# Binder design notes: a minibinder against a Dysgonomonas lipocalin-like protein

## The starting design and how it sat

The target was a lipocalin-like domain-containing protein from Dysgonomonas; the sequence used may be one domain of it. The binder was a 93-residue minibinder built from helices.

Target sequence: MNTKDLLLIATIVFTMILGCTPKNNTQEAKVNGWYFVDFKAPDSIGEIIVSIKDFDSLKFESWKVTNIDGVDSVYVINGKVKPSKMKVYGDATRKSIGKFIVFLYNGQKICMPMLNDRIDKGNFAISSQALSSNKDKMLEMYESLKEEID

Starting design: SLQEMFKTIAELINEVQKLLKKIRKKMRELGLTKYSKSVSSIIKRVNKITDKLMDLDDMSKDEKEEFFSEAIDLLKEALEEVEDIYEKVEAEA

Modelled complex:
């Protein structure tokens, strides 16, 4: 048995298990960003509104929230779309009044806020009940998104 | 139907959030902190419902019906609580 036989077998097996590679490439269609919600779609994700490339700024912030049992810290990523995308974002938020939009991060739904008003200044917040108390995960997401903008 | 129940959920969330915005604005203007715990509790309960709405594609029809029915009841309670707080905050003005 020689090294070429081992390398050839490993290469063939890797290539022959190809299903994972096409799925990874297909996941590029789910870029980080804000999407319309479409509950008729299999994943409830509609058309993209703005992608991470359309973001102008992000800010990691903490807030104190008063509860019956005391004060908790919650973490939020506040952001703004580029001035050139403020109209696109504003129009999308107007269409979504009384409905939802959803933020996707690495293929995962992070938060799905309801829009009550049109947002003309391009501002948004990323926070969820599941993550807003987890500083490390929120900070990791913030740093990843910030690097992708820069 | 599931569509009618969802429409009701969306309408209730919208009404609760509109009142919460008014309450938080008025509390800020008056320097009121008395209702902060109640407001935060209501926000958390509404947020649990919206978070679970992100998982609808993982639910069966029966699971959706059970969730929607409970969400409607919880949101009606939240709306009553928010309306009561709004009256109290307005009375302090």
């Amino acid at each position: 048995m020689n090294t070429k036989d081992l390398l050839l077998i490993a290469t063939i097996v890797f290539t022959m298990i190809l299903g994972c590679t096409p799925k990874n490439n297909t996941q590029e269609a789910k870029v980080n960003g804000w999407y319309f919600v479409d509950f008729k779609a299999p994943d409830s994700i509609g058309e993209i509104i703005v992608s991470i490339k359309d973001f102008d700024s992000l800010k990691f912030e903490s807030w104190k929230v008063t509860n019956i049992d005391g004060v908790d810290s919650v973490y939020v990523i506040n952001g703004k779309v580029k001035p050139s995308k403020m109209k696109v974002y504003g129009d999308a938020t107007r269409k979504s009044i009384g409905k939802f939009i959803v933020f996707l991060y690495n293929g995962q739904k992070i938060c799905m806020p309801m829009l009550n008003d049109r947002i003309d200044k391009g501002n948004f917040a990323i926070s969820s009940q599941a993550l807003s108390s987890n500083k490390d995960k929120m900070l990791e997401m913030y740093e990843s998104l910030k690097e992708e903008i820069d | 139907s599931l569509q009618e129940m969802f429409k009701t959920i969306a309408e209730l969330i919208n009404e609760v959030q509109k009142l919460l915005k008014k309450i938080r604005k008025k509390m800020r203007e008056l320097g009121l902190t008395k209702y902060s715990k109640s407001v935060s509790s209501i926000i958390k309960r509404v947020n649990k419902i919206t978070d679970k709405l992100m998982d609808l594609d993982d639910m069966s029809k029966d699971e959706k019906e059970e969730f929607f029915s409970e969400a409607i009841d919880l949101l009606k309670e939240a709306l009553e609580e928010v309306e009561d707080i709004y009256e109290k905050v307005e009375a302090e003005a």

Helices 1 and 2 made the modelled interface. On helix 1, Phe6 sat against target Phe39 and Phe100, Ile13 and Asn14 met target Met114, and Lys21 formed a salt bridge with target Asp117. On helix 2, Leu53 and Met54 covered the target's 109–112 stretch and Phe100, while Ser40, Lys44 and Asp51 made hydrogen bonds further along. Asp57 paired with target Lys109.

Everything below, structures and effects alike, came from computation and was never measured, so it is best read as likely but unconfirmed. Each trial was compared with the parent, meaning the best design up to that point.

## Helix 1 and the 109–112 strand

Trial 1 combined Asn14 to Tyr with Leu53 to Phe. With this pair, the binder was predicted to bind the target far less avidly, and the parent stayed as it was. In the parent, Asn14 touched target Met114 and hydrogen-bonded to target Asn116, while Leu53 lay against target Phe100 and Met112. The model could not place the variant reliably, so there were no new contacts to compare. Two larger aromatic rings may have been too bulky here, but the pair was not separated.

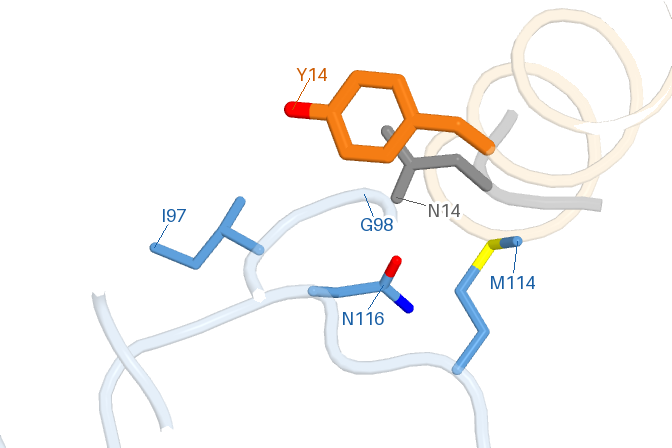
Close-up of Asn14 to Tyr, with the old side chain in gray, the new one in orange and target residues Ile97, Gly98, Met114 and Asn116 in blue. Throughout, dashed lines are the polar contacts of just the one model drawn; the text follows the consensus of the predictions, so the two can differ.

Trial 2 paired Glu11 to Lys with Met54 to Ile. Target affinity versus the parent was predicted to be higher, and the variant became the new parent. Residue 11 had no lasting contact with the target before or after. Met54 had covered target Lys109 through Met112 and made a backbone hydrogen bond to Lys109; Ile54 kept only Lys109 and Met112. The binder also shifted, bringing Gln3 to target Lys40, Phe6 to Pro42 and Lys7 to Phe39, but losing the salt bridge from Asp57 to Lys109. The gain may have come from the new helix 1 contacts, and neither substitution can claim it alone.

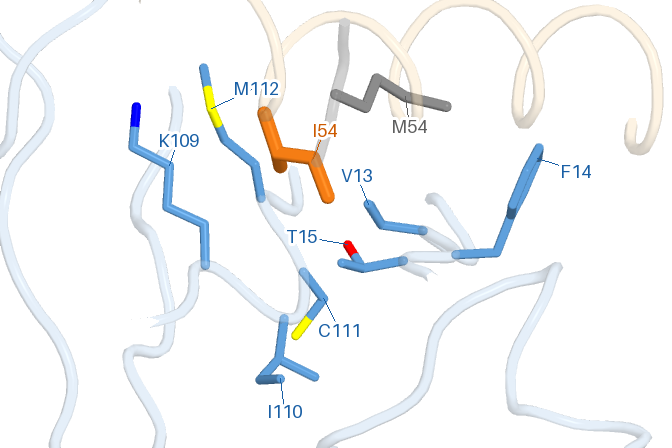
Close-up of Met54 to Ile, with target residues Val13, Phe14, Thr15, Lys109, Ile110, Cys111 and Met112.

Trial 3 changed Gln3 to Ser and Ala10 to Ser. Introduced into this binder, the pair was predicted to be a roughly neutral change for binding, and the parent was kept. Ser3 made only slight contact with target Phe39 and Lys40, where Gln3 had rested on Lys40. Ser10 kept Phe39 but lost Phe100. A small shift brought Lys37 against target Ile68 and Ile54 against Ile110, which may have offset those losses.

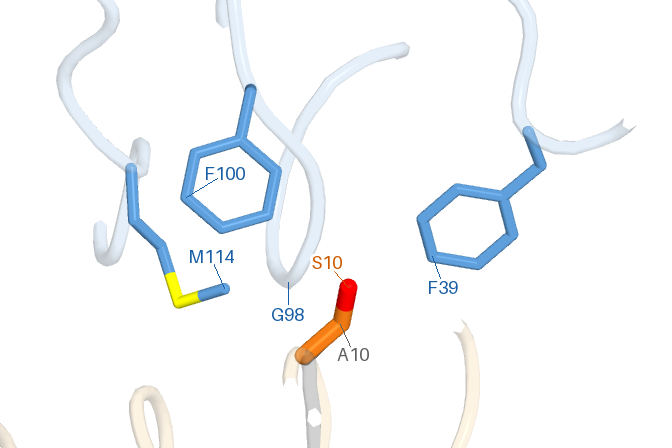
Close-up of Ala10 to Ser, with target residues Phe39, Gly98, Phe100 and Met114.

## The Gln129 edge and the target's N-terminal stretch

Trial 4 changed two helix 2 neighbors, Asn47 to His and Lys48 to His. The predicted verdict was destabilizing for binding, so the parent stayed. Asn47 had both touched and hydrogen-bonded to target Gln129; His47 kept the touch but not the hydrogen bond. Residue 48 brushed Gln129 in both versions. The salt bridge from Asp57 to target Lys109 returned, yet the prediction still fell. Losing the polar link to Gln129 may have contributed.

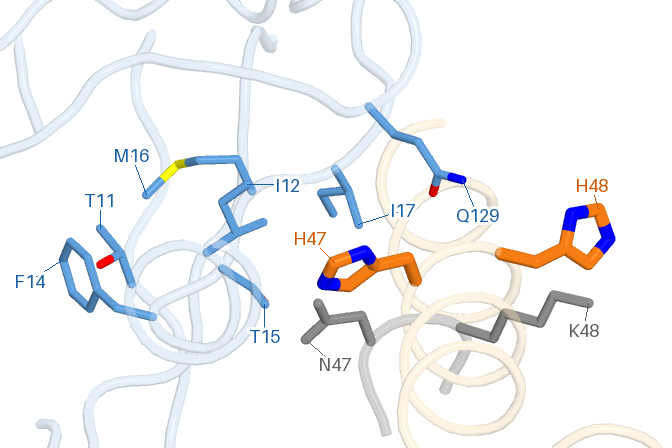
Close-up of Asn47 to His and Lys48 to His, with target residues Thr11, Ile12, Phe14, Thr15, Met16, Ile17 and Gln129.

Trial 5 joined Arg24 to Ala, on helix 1, with Asn47 to Leu. What the pair did to binding, by prediction, was weaken it greatly, and the parent was kept. Arg24 had lain against target Ile9, and Ala24 reached nothing. Leu47 lost the hydrogen bond to Gln129 and most of the contact. New touches from Gln17 to target Met114 and from Lys21 to Asn116 did not make up for this. Ala is much shorter than Arg, which probably explains the lost contact, but the drop belongs to the pair.

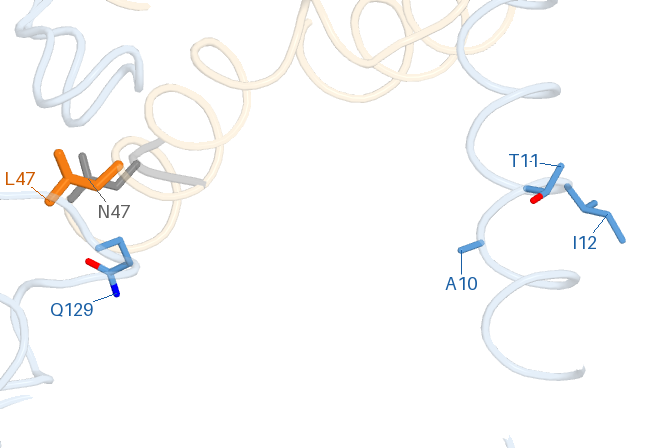
Close-up of Asn47 to Leu, with target residues Ala10, Thr11, Ile12 and Gln129.

Trial 6 tested Arg24 to Phe alone. With Phe24, the binder was expected to bind the target less avidly, and the parent stayed. Phe24 touched target Ile9, as Arg24 had, and added Val13; elsewhere, Asp58 gained a salt bridge with target Lys23. These contacts do not explain the decline. Loss of the positive charge is one possibility, and it would also fit the Ala variant.

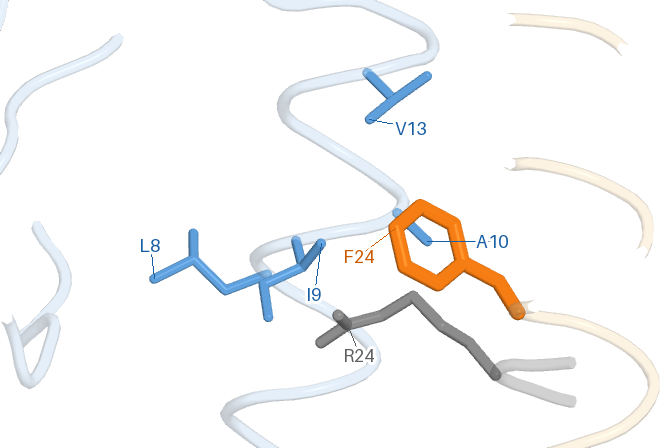
Close-up of Arg24 to Phe, with target residues Leu8, Ile9, Ala10 and Val13.

## The Phe100 and Met114 surface

Trial 7 changed Thr50 to Ile, on helix 2. Predicted target affinity versus the parent was similar, so nothing was carried forward. Thr50 had grazed target Phe100; Ile50 grazed Phe100 and Met112, while Ala10 lost its contact with Phe100. The small greasy gain and the loss next door may have balanced out.

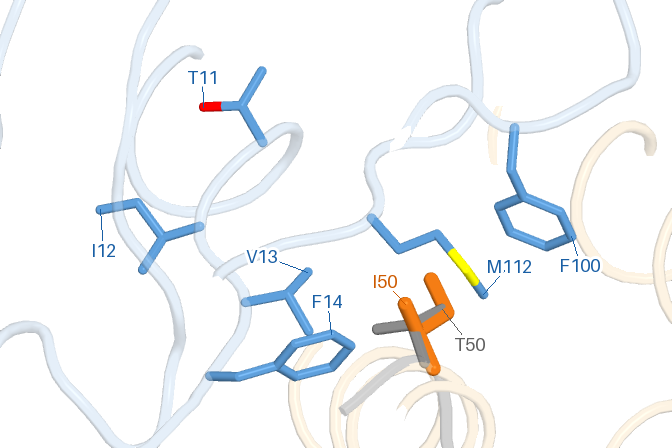
Close-up of Thr50 to Ile, with target residues Thr11, Ile12, Val13, Phe14, Phe100 and Met112.

Trial 8 changed Ile9 to Val, on helix 1. Introduced alone, it was a predicted improvement for binding and gave the new parent. Neither side chain had a lasting contact with the target. The binder shifted, though, placing Gln17 on target Met114 and Lys37 on Ile68, and restoring the salt bridge from Asp57 to Lys109. The contacts do not settle the cause: that same salt bridge had also appeared in trial 4, where the prediction fell.

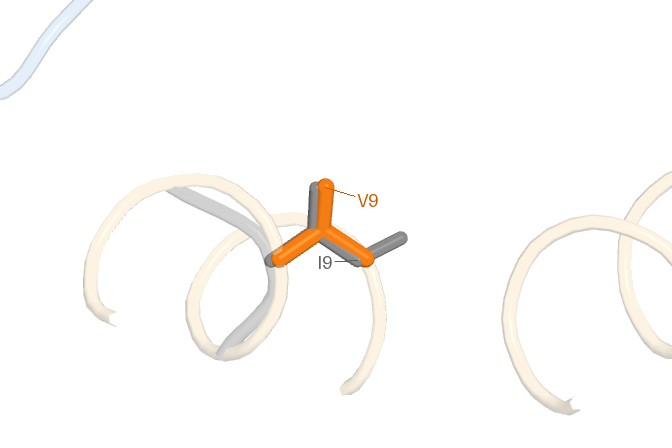
Close-up of Ile9 to Val, with the old binder laid onto the new pose and no target residue close enough to be drawn.

Trial 9 combined Gln17 to His with Asp51 to Met. The predicted verdict was strongly destabilizing for binding, and the parent was retained. Gln17 had touched target Met114 and hydrogen-bonded to Asn116. Asp51, on helix 2, had touched target Ile17 and Leu18, and its side chain had hydrogen-bonded to the backbone of Leu18 and Ala130. The variant had no trustworthy placement. Met cannot replace the hydrogen bonds of Asp, a likely but unisolated part of the loss.

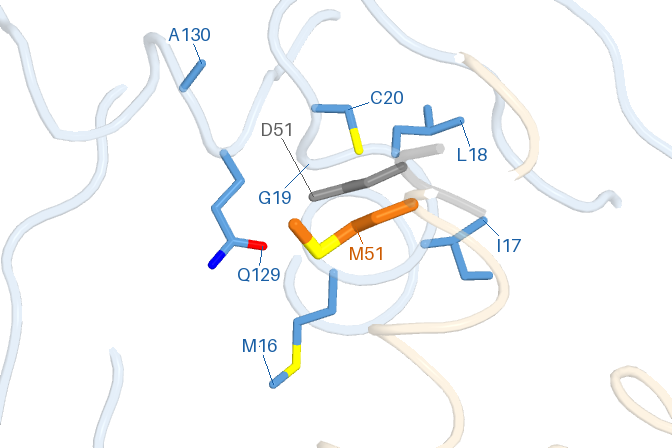
Close-up of Asp51 to Met, with target residues Met16, Ile17, Leu18, Gly19, Cys20, Gln129 and Ala130.

Trial 10 changed Gln3 to Ala and Ile13 to Tyr. What the pair did to binding, by prediction, was leave it about as it was, and the parent stayed. Ala3 only skimmed target Phe39 and Lys40, whereas Tyr13 touched Phe100 and Met114 just as Ile13 had. Asn14 lost its contacts with Gly98 and Asn116, and Gln17 lost Met114, while Thr50 gained Phe100 and Asp51 gained Ala130. Both Ile and Tyr can offer a greasy surface to Phe100 and Met114, which may be why the swap was tolerated.

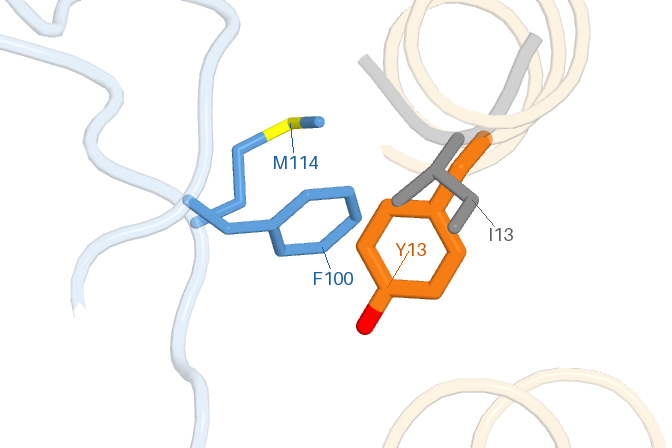
Close-up of Ile13 to Tyr, with target residues Phe100 and Met114.

Trial 11 joined Lys7 to Glu, on helix 1, with Thr50 to Gln. With both, the binder was predicted to bind the target more avidly, and it became the new parent. Glu7 stayed against target Phe39, as Lys7 had. Thr50 had been touching target Ile17; Gln50 instead met Pro113, and its side chain hydrogen-bonded to the backbone of Met114. Gln is longer than Thr, which may have allowed that reach, but the two substitutions were not separated.

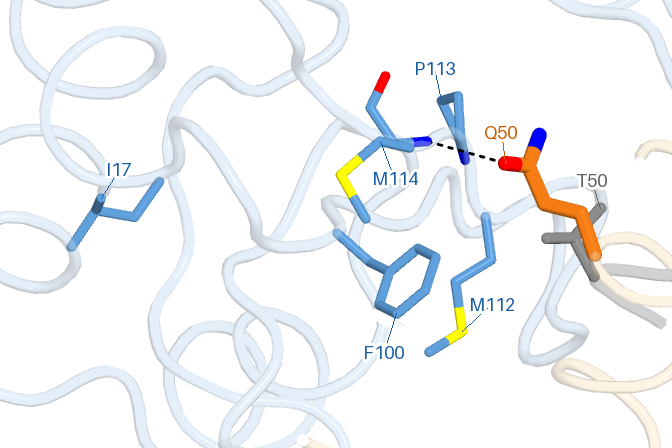
Close-up of Thr50 to Gln, with target residues Ile17, Phe100, Met112, Pro113 and Met114.

## Helix 2's outer residues and helix 3

Trial 12 changed Ser36 to Asp and Ile43 to Thr, both on helix 2. Predicted affinity versus the parent was similar, and the parent was kept. Neither position held the target before or after, which fits the small effect. The one recorded loss was contact between Leu56 and target Asp43.

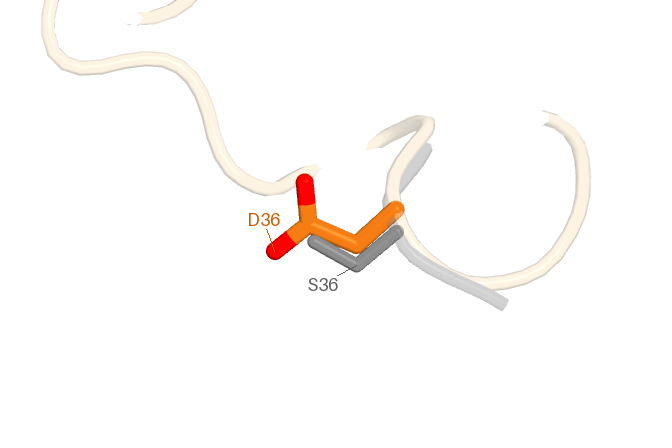
Close-up of Ser36 to Asp, with no target residue close enough to be drawn.

Trial 13 combined Ile43 to Thr and Asn47 to Gly, on helix 2, with Phe68 to Tyr and Ile85 to Thr, on helix 3. Introduced together, they were a predicted improvement for binding and formed the new parent. Thr43 and Gly47 only skimmed target Gln129, and Tyr68 lightly met Pro42; residue 85 stayed clear of the target. Elsewhere, Gln3 hydrogen-bonded to the backbone of Phe39, Glu7 formed a salt bridge with Lys40, and Ser40 hydrogen-bonded to Asn67. Phe6 lost Val37 and Met112. The added polar links may have helped, but no single substitution can be credited.

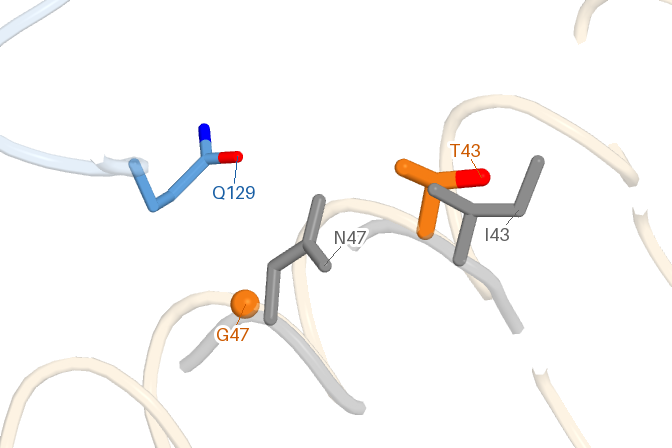
Close-up of Asn47 to Gly and Ile43 to Thr, with target residue Gln129.

Trial 14 changed Asn14 to Phe, Lys37 to Leu, Ser40 to Ala and Asp57 to Thr. The predicted verdict was neutral for binding, so the parent stayed. Phe14 gave up the hydrogen bond to target Asn116 but touched Ile97, Gly98, Met114 and Asn116. Leu37 moved from Thr66 and Ile68 to Asn67, and Ala40 lost its hydrogen bonds to Thr66 and Asn67. Thr57 lost the salt bridge with Lys109 but hydrogen-bonded to the backbone of Asp43. The wider contact from Phe14 may have offset the polar losses.

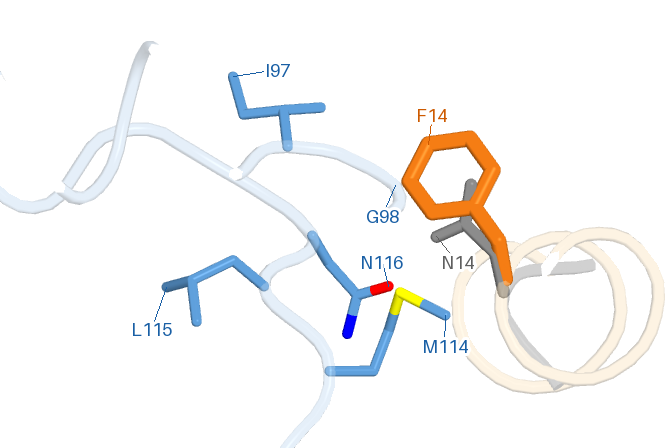
Close-up of Asn14 to Phe, with target residues Ile97, Gly98, Met114, Leu115 and Asn116.

Trial 15 paired Leu56 to Ala, on helix 2, with Tyr68 to Leu, on helix 3. What the pair did to binding, by prediction, was weaken it greatly, and the parent was kept. Leu56 had covered target Pro42 and Asp43, and Ala56 reached neither; Leu68 lost the light touch on Pro42. Phe6 also lost Pro42 and Phe100, despite new contacts from Gln50 and Ile54 to Met112. The smaller Ala probably left the Pro42 side poorly covered.

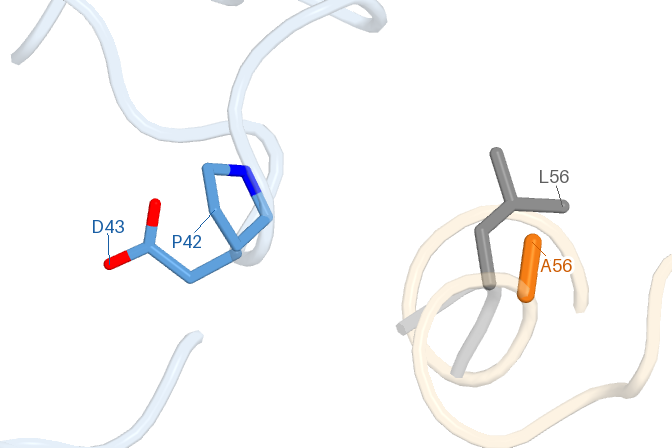
Close-up of Leu56 to Ala, with target residues Pro42 and Asp43.

Trial 16 changed Gln17 to Asn, Lys21 to Ser, Asp51 to Val and Leu53 to Lys. With all four, the binder was predicted to bind the target far less avidly, and the parent was unchanged. Gln17 had touched target Met114, Lys21 had paired with Asp117, Asp51 had hydrogen-bonded to the backbone of Gln129 and Ala130, and Leu53 had covered Phe100 and Met112. The model found no dependable placement for the variant. Replacing a greasy residue with a charged one, and charged residues with uncharged ones, probably suited these spots poorly, though the shares are unknown.

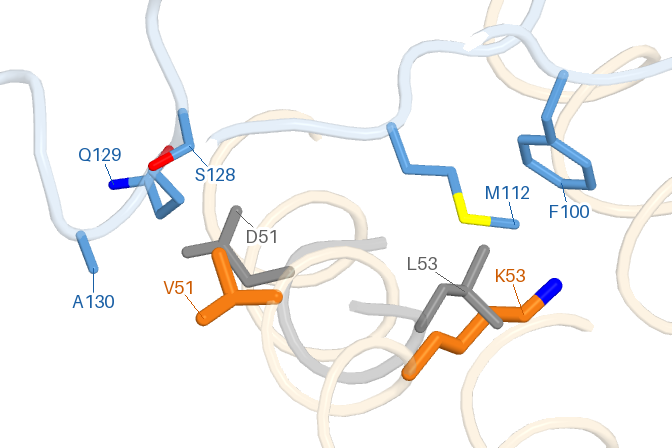
Close-up of Asp51 to Val and Leu53 to Lys, with the variant laid onto the earlier design's pose and target residues Phe100, Met112, Ser128, Gln129 and Ala130.

The best design was therefore the one from trial 13, predicted to bind far better than the starting design.

Final design: SLQEMFETVAKLINEVQKLLKKIRKKMRELGLTKYSKSVSSITKRVGKIQDKLIDLDDMSKDEKEEFYSEAIDLLKEALEEVEDTYEKVEAEA

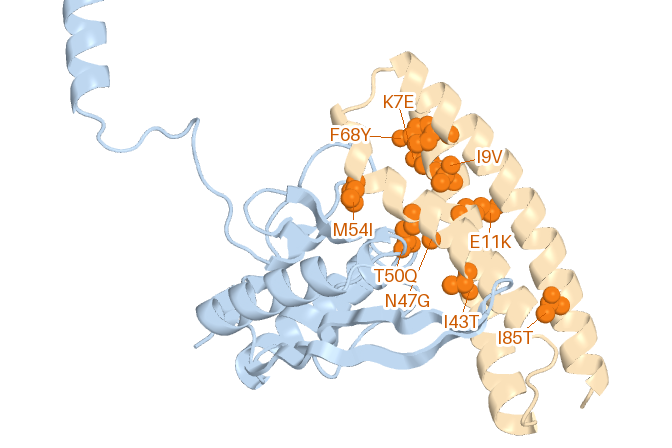
The whole final complex, with the target in pale blue, the binder in pale orange and the side chains that differ from the start as orange spheres.

## What this target wants from a binder

The predictions favor a greasy core facing target Phe39, Pro42, Phe100, Met112 and Met114, supplied by Phe6, Ala10, Ile13, Leu53, Ile54 and Leu56. Leu53 and Leu56 are best kept: Phe or Lys at 53 and Ala at 56 all appeared in variants with large predicted losses, though always alongside other changes. Position 13 looked more flexible, since Tyr came through in a neutral pair.

Around that core, the predictions favor polar and charged side chains matched to their partners: Asp51 for the backbone near Gln129 and Ala130, Lys21 for Asp117, Glu7 for Lys40, and Gln50 for the backbone of Met114. Asp51 and Gln17 should be changed with caution, since each was altered twice, always in company, with large predicted losses. Ser40 and Asp57 seemed less strict, as losing their usual links was tolerated in one combined variant. Asn14 gave mixed results: Phe was tolerated in that same variant, but Tyr was part of a large loss.

At position 47, Gly was part of an improved set, while His and Leu came with losses, so a small residue looks safer than a bulky one. Arg24 is worth keeping, because Phe alone weakened the prediction. Finally, Ile9 to Val shows that a residue without direct contact can still matter, so positions off the interface deserve testing too.